Antibody Fv variants against the toxin RelE

The target was RelE, the toxin of a bacterial addiction module. Its sequence was: MTKVIYYITSSGDNPFDKFLDSLSEQQQRKILRILTNIKVYGLTTAIPHIKKLIGTPFWEIRILGQDNIRVFYAVLLKDSILVIHGFTKKSQKTPFREIKTAMDRLNDWLDK

The site was a largely helical surface that mixed acidic and basic side chains with small hydrophobic patches. All structures and outcomes here were computed rather than measured, with each effect taken from a comparison of predicted interfaces.

The starting binder was this antibody Fv: VH: EVQLVQSGAEVKKPGSSVKVSCKASGGTFRNYVTSWVRQAPGQGLEWMGGIIHIIGDINYAQKFQGRVTITADESTSTAYMELSSLRSEDTAVYYCARADKDFYLDLDSWGQGTLVTVSS VL: NFMLTQPHSVSESPGKTVTISCTRSSGNIGFNLVYWYQQRPGSAPTTVIYRNTERPSGVPDRFSGSIDSSSNSASLTISGLKTEDEADYYCQSGKLKPFIIVFGGGTKLTVL

Predicted complex (target, then binder):
């Protein structure tokens, strides 16, 4: 079993939940199915859907095709992941803004 | 064919608790989501909470937070809902409803309902 | 969270068409799927429309569901009304994360 933790701001907001709210239910189901499989069966079952972001502490969950969704997570100790940022990718290259947002959130989480 | 069979009607005093069971037949229990829905006499349907069996996630409607406890026993394919600190306005028919783990909101099977009467 | 508002009652003559509305209080009606249930006295609800527009096996095609983004509402339409259609009708929606289910207040359909 892998523990899935979600980043929460100091004010109590959940940015990932807000991202999900901007998606169709069909898109949300695709993301949540991958996260459920990670929770129950571990990260190895997610291999077709995940990729390491070189030069960052992040991995990304990928929903390809027309959806073109990315979810950034960091691997924590004791078989845990921190889900930190989701976005829709508009080009082949991940924008620096999305990596910066994820880094800012990770630093905020570590300072807690 | 999936069938959901609930425990029988109950009469309770104010301040007590009631625990309603929902036994499922057919399918693999952990592949489902169980929701609890109540309906007071002459009133509408009201979601109380649910459990996603495969991950063990339990969610309660805000109105019932603190008074409702949802549990399950995979070995008997049975879900439970316990409502504490009963009041007369808790008199209702209590339903369990089932969804697939991939479609939590598709309440495609319902139990027969359990009438709980709270009276002094 | 959001609320779903339905008319308290509607009535129409046999053979005619009725439409029951379901208006979402906040957020876009199109972000989460809508379901419709029929309930007769003394019975559990049964599904007549799922996932906005789909009919379960055994539900007549005179039952249809639709979404209207401009009014932020869903509708159940019953054409060729029959006396057996007299029942209570509930819309339902919800969210996948956090997991919540929301019912409309219900509509009593009388077939005169």
């Amino acid at each position: 079993m892998t523990k899935v933790i979600y980043y929460i701001t100091s004010s109590g907001d959940n940015p990932f939940d807000k991202f999900l709210d901007s998606l169709s239910e069909q898109q949300q189901r695709k993301i949540l199915r991958i996260l459920t499989n990670i929770k129950v069966y571990g990260l190895t079952t997610a291999i077709p859907h995940i990729k390491k972001l070189i030069g960052t502490p992040f991995w990304e969950i990928r929903i390809l095709g027309q959806d073109n969704i990315r979810v950034f997570y960091a691997v924590l100790l004791k078989d845990s992941i921190l889900v930190i940022h989701g976005f829709t990718k508009k080009s082949q290259k991940t924008p620096f803004r999305e990596i910066k947002t994820a880094m800012d959130r990770l630093n905020d989480w570590l300072d807690k | 064919e999936v069938q959901l069979v609930q425990s029988g009607a109950e009469v309770k005093k104010p301040g007590s608790s009631v625990k309603v069971s929902c036994k499922a037949s057919g399918g693999t229990f952990r592949n489902y989501v169980t929701s609890w829905v109540r309906q007071a006499p002459g009133q509408g349907l009201e979601w109380m909470g649910g459990i996603i069996h495969i991950i063990g996630d339990i969610n309660y409607a805000q109105k019932f937070q603190g008074r409702v406890t949802i549990t399950a026993d995979e070995s008997t394919s049975t879900a439970y809902m316990e409502l504490s600190s009963l009041r007369s306005e808790d008199t209702a028919v209590y339903y369990c409803a089932r969804a697939d783990k991939d479609f939590y909101l598709d309440l495609d099977s319902w139990g027969q309902g359990t009438l709980v009467t709270v009276s002094s | 969270n959001f609320m779903l508002t339905q008319p308290h009652s509607v009535s129409e003559s046999p053979g005619k068409t009725v439409t029951i509305s379901c208006t979402r209080s906040s957020g876009n009606i199109g972000f989460n799927l809508v379901y419709w249930y029929q309930q007769r006295p003394g019975s559990a609800p049964t599904t007549v429309i799922y996932r906005n527009t789909e009919r379960p096996s055994g539900v007549p095609d005179r039952f249809s569901g639709s979404i209207d983004s401009s009014s932020n509402s869903a509708s159940l339409t019953i054409s060729g009304l029959k006396t057996e259609d007299e029942a209570d009708y509930y819309c339902q929606s919800g969210k996948l994360k956090p997991f919540i289910i929301v019912f409309g207040g219900g509509t009593k359909l009388t077939v005169l």

Residues are numbered sequentially along each chain. Binder residues carry a VH or VL label, and unlabelled ones belong to RelE. At the start, CDR-H2 lay against K39, CDR-H3 against R29 and R33, and CDR-L1 against E25, while CDR-L3 reached from D17 and D21 across to L32. Each mutant was made from and compared with the reference, the best design up to that point.

One mutant changed K to T at VL position 97 in CDR-L3, where the lysine had rested against Y6, L20 and L32 and formed a salt bridge with D17. When binding was evaluated, the mutation was predicted to hurt it badly. No reliable pose emerged, but a short, branched threonine may have fitted that patch poorly.

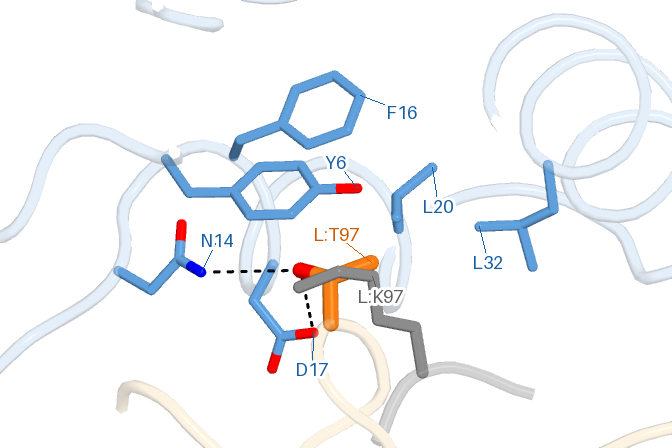
K to T at VL position 97, with the old side chain in gray, the new one in orange, and RelE residues including Y6, D17, L20 and L32 in blue. Here and below, any dashes link polar atoms that lie close in one sampled model; the description keeps to bonds found in a majority of the models.

K to Y at VL position 97 replaced the same lysine, with its link to D17, by an aromatic residue. Applied to this binder, it yielded a much looser predicted binder of RelE. The Fv could not be placed with confidence, perhaps because a rigid ring could not follow the path of the flexible lysine.

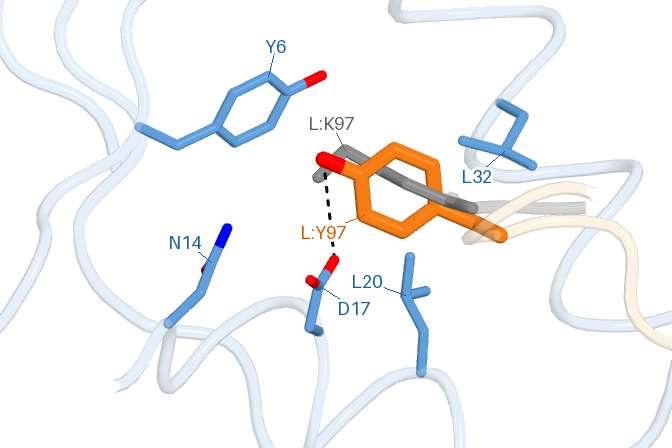
K to Y at VL position 97, beside Y6, D17, L20 and L32 of RelE.

K to M at VL position 97 put an uncharged, flexible chain where the lysine had met Y6, D17, L20 and L32. Predicted binding went down sharply, and the pose was uncertain. Methionine resembles the hydrocarbon stem of lysine, so hydrophobic packing alone was probably not enough here.

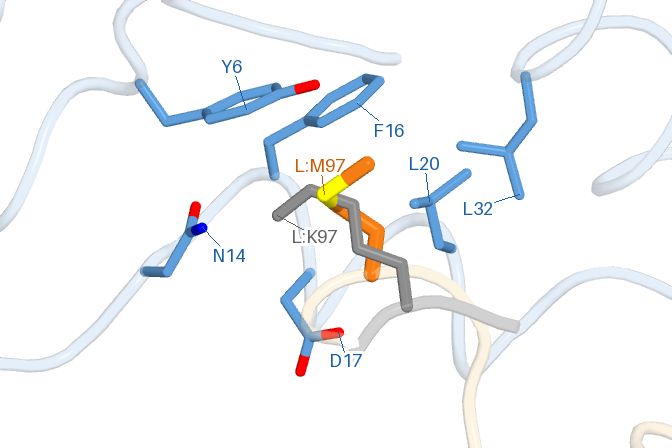
K to M at VL position 97, with RelE residues Y6, D17, L20 and L32.

Another mutant combined I to V at VH position 54 with K to N at VL position 97. The isoleucine, in CDR-H2, had only grazed T36, V40 and Y41, while the lysine had paired with D17. According to the structural model, the pair greatly decreased binding. There was no dependable pose, and the two effects could not be separated.

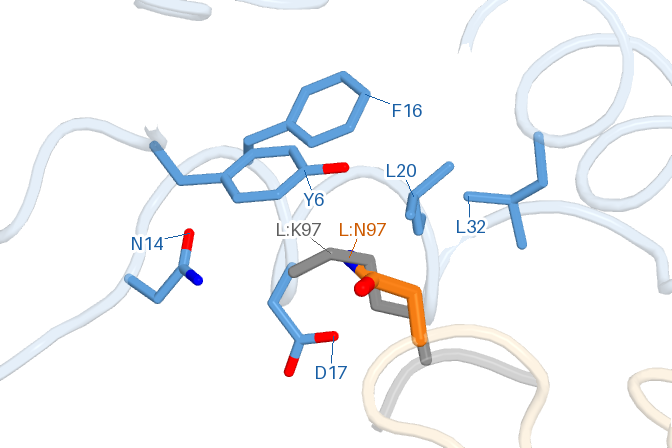
K to N at VL position 97, near Y6, D17, L20 and L32 of RelE.

Consider P to A at VL position 98, where the proline had just brushed D17. This mutation worsened predicted binding severely and left no trustworthy pose. So slight a contact did not explain the loss. Proline restricts the backbone, and it may have held CDR-L3 in a suitable shape.

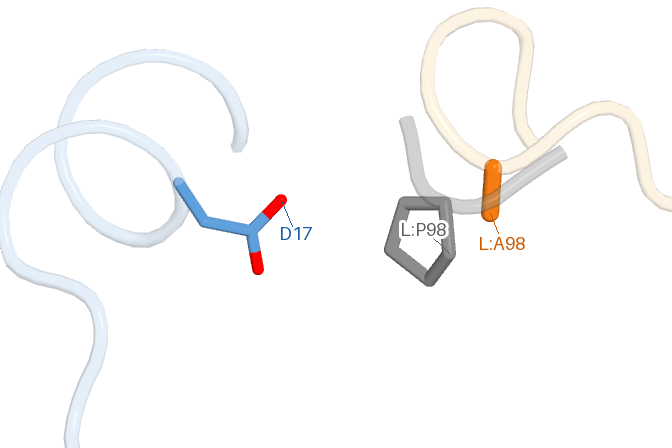
P to A at VL position 98, next to D17 of RelE.

Binding was evaluated for F to H at VL position 31 in CDR-L1, where the phenylalanine had shared a backbone-to-backbone hydrogen bond with E25. The mutation helped predicted binding, and this mutant replaced the starting design as the reference. The histidine hydrogen-bonded to the backbone of D21 and lay against S22. Elsewhere, VH I54 settled onto V40 and VL L33 lost its backbone hydrogen bond to E25. The gain plausibly came from the ring nitrogens of histidine, which offer hydrogen bonding that a phenyl ring lacks.

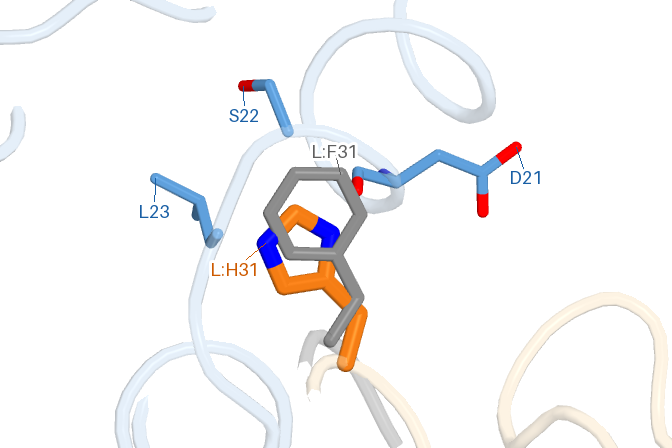
F to H at VL position 31, alongside D21, S22 and L23 of RelE.

K to N at VL position 95 and K to L at VL position 97 removed the lysines that had formed salt bridges with D21 and D17, respectively. Together they yielded a far looser binder in the prediction, with no convincing pose. Taking both positive charges away from an acidic patch was a likely cause, though neither mutation was isolated.

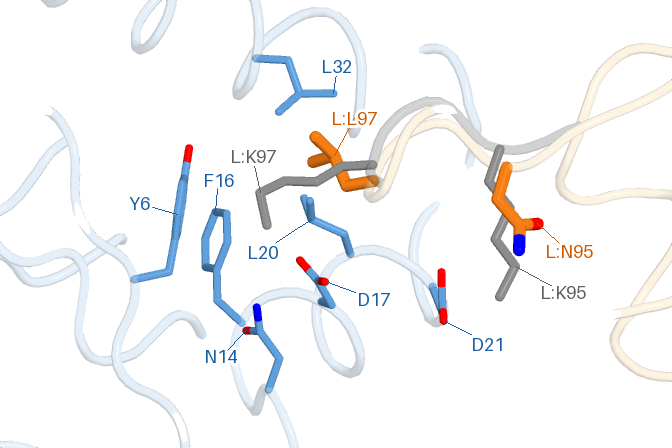
K to N at VL position 95 and K to L at VL position 97, laid onto the earlier design's pose near Y6, D17, L20, D21 and L32 of RelE.

I to V at VH position 55 was paired with K to N at VL position 97. The isoleucine had leaned on K39, and the lysine had contacted Y6, D17, L20 and L32. Predicted binding stayed about the same, and the reference was kept. The valine still touched K39, while the asparagine hydrogen-bonded to Y6 and stayed against L20 and L32. VL K95 picked up a salt bridge with D17, and VH I54 slipped off V40. The new polar contacts may have made up for the missing lysine. The earlier asparagine mutant had a different partner mutation and lacked VL H31, so tolerance here appeared to depend on context.

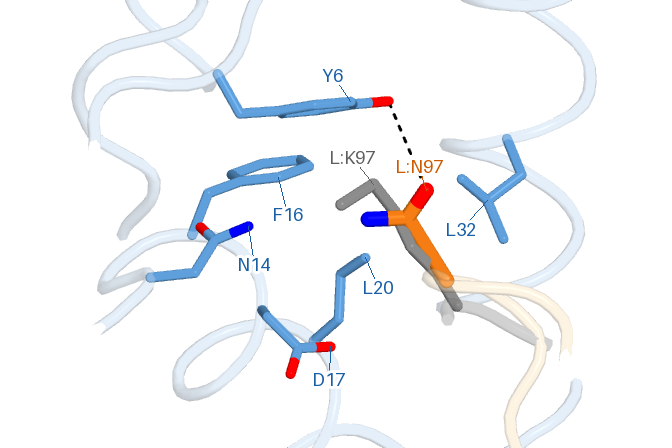
K to N at VL position 97, among RelE residues Y6, D17, L20 and L32.

N to S at VL position 32 shortened a residue that had made only slight contact with Q28. According to the structural model, it left binding essentially unaffected, and it was not carried forward. The serine skimmed E25, which suggested that neither side chain contributed much in this setting.

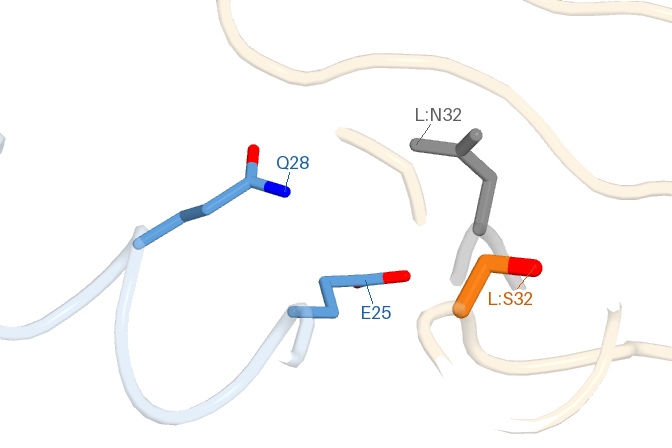
N to S at VL position 32, with E25 and Q28 of RelE.

Consider F to Y at VH position 103 together with P to V at VL position 98. The phenylalanine, in CDR-H3, had rested on R29, and the proline had lightly touched D17. The pair made predicted binding much worse. Both new residues kept those contacts, which therefore did not explain the result. Loss of the proline's rigidity was a possible cause, but the added hydroxyl could not be excluded.

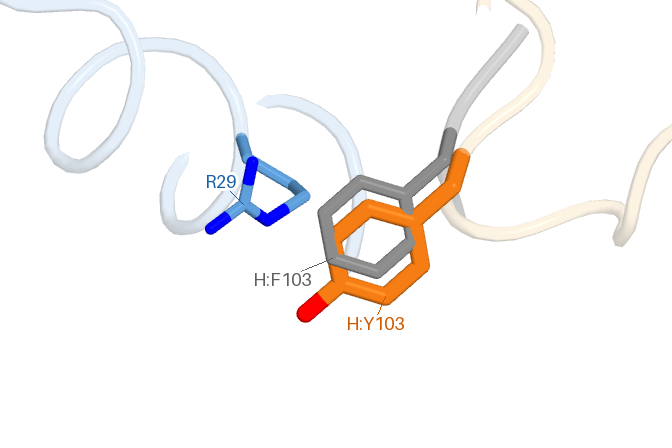
F to Y at VH position 103, beside R29 of RelE.

Binding was evaluated for I to T at VH position 54 with H to Y at VL position 31. The isoleucine had packed against V40, and the histidine had engaged S22 and the backbone of D21. The combination hurt predicted binding greatly. The threonine scarcely reached V40. The tyrosine made a backbone-to-backbone hydrogen bond with E25, as phenylalanine had, and VL L33 regained its backbone bond to E25. Reduced hydrophobic contact, loss of the histidine's hydrogen bond, or both could have been responsible.

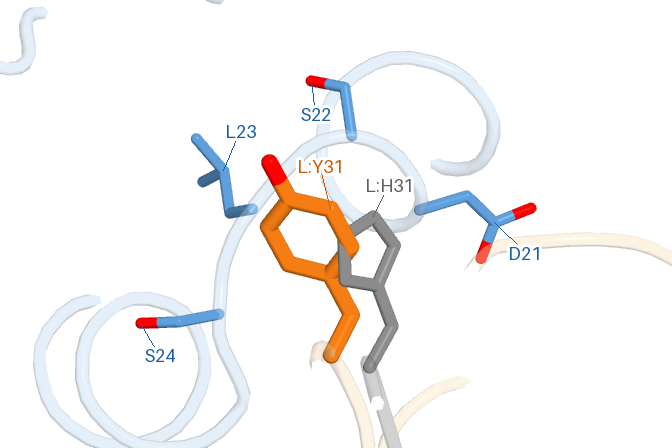
H to Y at VL position 31, near D21, S22, L23 and S24 of RelE.

P to A at VL position 98, at the edge of D17, was also applied to the reference carrying VL H31. It again yielded a much looser predicted binder that could not be reliably placed. The repeat supported the idea that the proline shaped its loop.

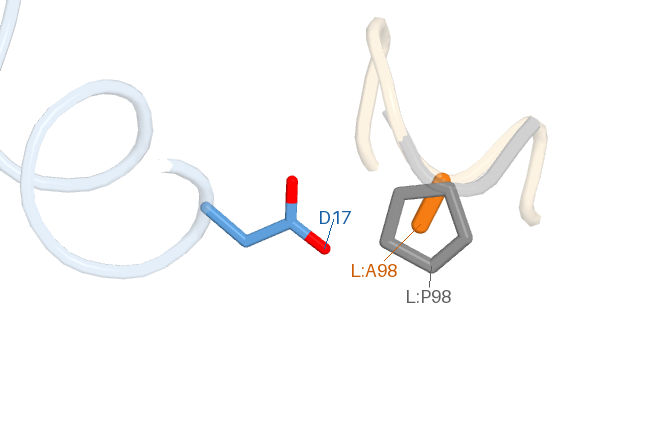
P to A at VL position 98, shown with D17 of RelE.

I to D at VH position 55 came with L to Y at VL position 33. The old side chains had lain against K39 and E25, respectively. Predicted binding went up, and this mutant became the reference. The aspartate stayed against K39 and formed a salt bridge with it, while VH D57 lost its own. The tyrosine packed against E25 and made a backbone hydrogen bond to it, and VL N32 also gained a hydrogen bond to E25. A better placed charge or a better seated CDR-L1 could have explained the gain, but neither mutation was tried alone.

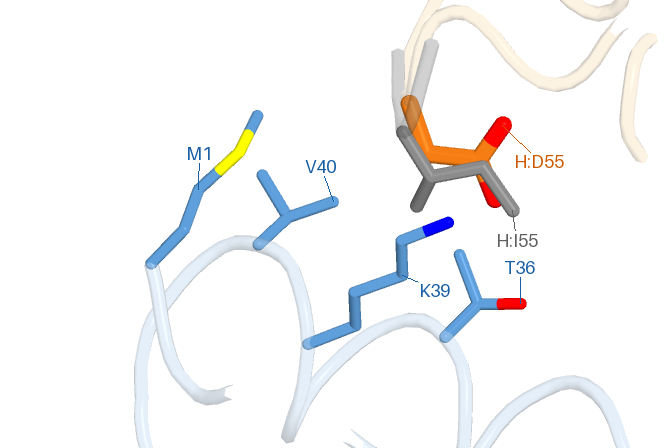
I to D at VH position 55, with M1, T36, K39 and V40 of RelE.

I to F at VH position 54 was combined with L to N at VL position 96. The isoleucine had touched V40, and the leucine had sat against E25, R29 and L32. According to the structural model, the pair increased binding, and both were carried into the new reference. The phenylalanine spread across T36, V40 and Y41, and the asparagine hydrogen-bonded to E25 and Q28. VH K101 and VH D102 gained backbone hydrogen bonds to R29, and VH Y104 replaced VH F103 against that arginine. The larger ring probably covered its patch more fully while the amide suited its polar neighbours, though their shares were unknown.

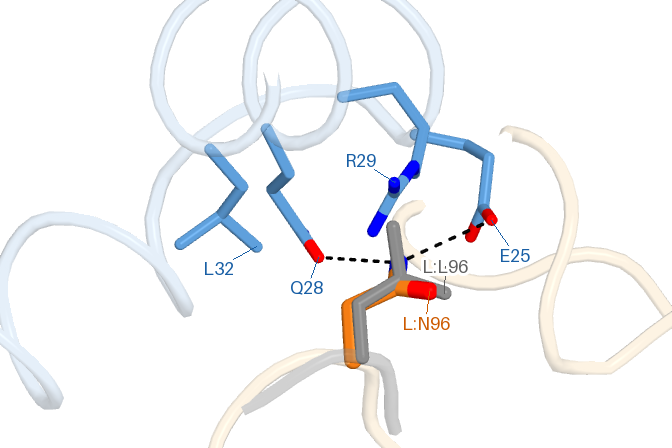
L to N at VL position 96, among E25, Q28, R29 and L32 of RelE.

F to S at VH position 54 was made along with D to Q at VH position 102. The phenylalanine had covered T36, V40 and Y41. The aspartate had lain against R33 in a salt bridge and made a backbone hydrogen bond to R29. Predicted binding fell steeply. The serine only grazed T36 and V40, and the glutamine kept just the backbone bond. Lost packing and lost charge pairing were both plausible causes.

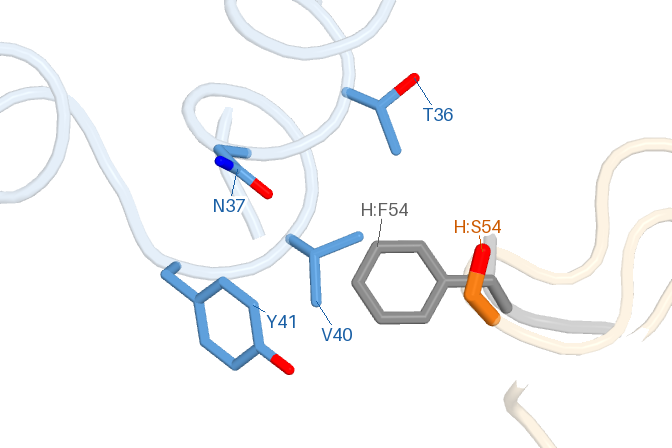
F to S at VH position 54, facing T36, N37, V40 and Y41 of RelE.

Consider N to S at VL position 96, where the asparagine had hydrogen-bonded to E25 and Q28. The mutation worsened predicted binding by a wide margin. The serine made only faint contact with E25, R29 and L32. VL N32 lost a hydrogen bond to Q28, VL Y33 lost its backbone bond to E25, and VL K97 no longer packed against D17. Serine was probably too short to make the amide's bonds, which may also have steadied the neighbouring contacts.

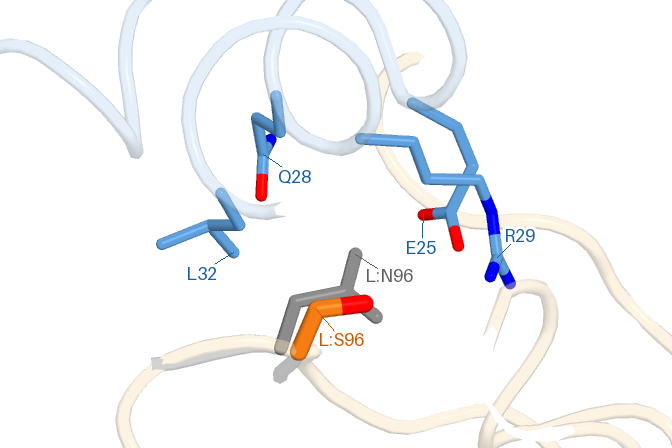
N to S at VL position 96, beside E25, Q28, R29 and L32 of RelE.

The best design overall carried VH F54, VH D55, VL H31, VL Y33 and VL N96. Its interface was modelled with confidence, and it was predicted to bind far better than the start. Its sequence was: VH: EVQLVQSGAEVKKPGSSVKVSCKASGGTFRNYVTSWVRQAPGQGLEWMGGIIHFDGDINYAQKFQGRVTITADESTSTAYMELSSLRSEDTAVYYCARADKDFYLDLDSWGQGTLVTVSS VL: NFMLTQPHSVSESPGKTVTISCTRSSGNIGHNYVYWYQQRPGSAPTTVIYRNTERPSGVPDRFSGSIDSSSNSASLTISGLKTEDEADYYCQSGKNKPFIIVFGGGTKLTVL

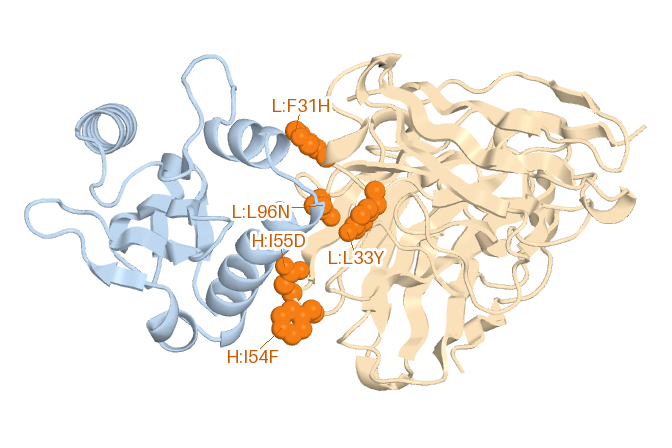
The whole final complex, with RelE in pale blue, the Fv in pale orange, and the side chains that differ from the start as orange spheres.

In VL, the predictions favored positive charge and hydrogen bonding toward the acidic part of the site. VL K95 paired with D21, and VL K97 paired with D17 while lying across Y6, L20 and L32. Histidine was preferred at VL position 31, where it reached the backbone of D21, and an amide at VL position 96, where it bonded to E25 and Q28. VL N32 and VL Y33 added to the network around E25, and VL P98 seemed to support the loop's shape.

In VH, the predictions favored an aromatic ring at position 54 over T36, V40 and Y41, and acidic side chains at positions 55 and 102 facing K39 and R33, with CDR-H3 also holding R29. These preferences, like that for VL Y33, came from paired mutations and were less certain. The changes to avoid were replacing VL P98, shortening VL N96 to serine, putting threonine, tyrosine or methionine at VL position 97, and removing both CDR-L3 lysines at once. Small polar residues at VH position 54 were probably also best avoided.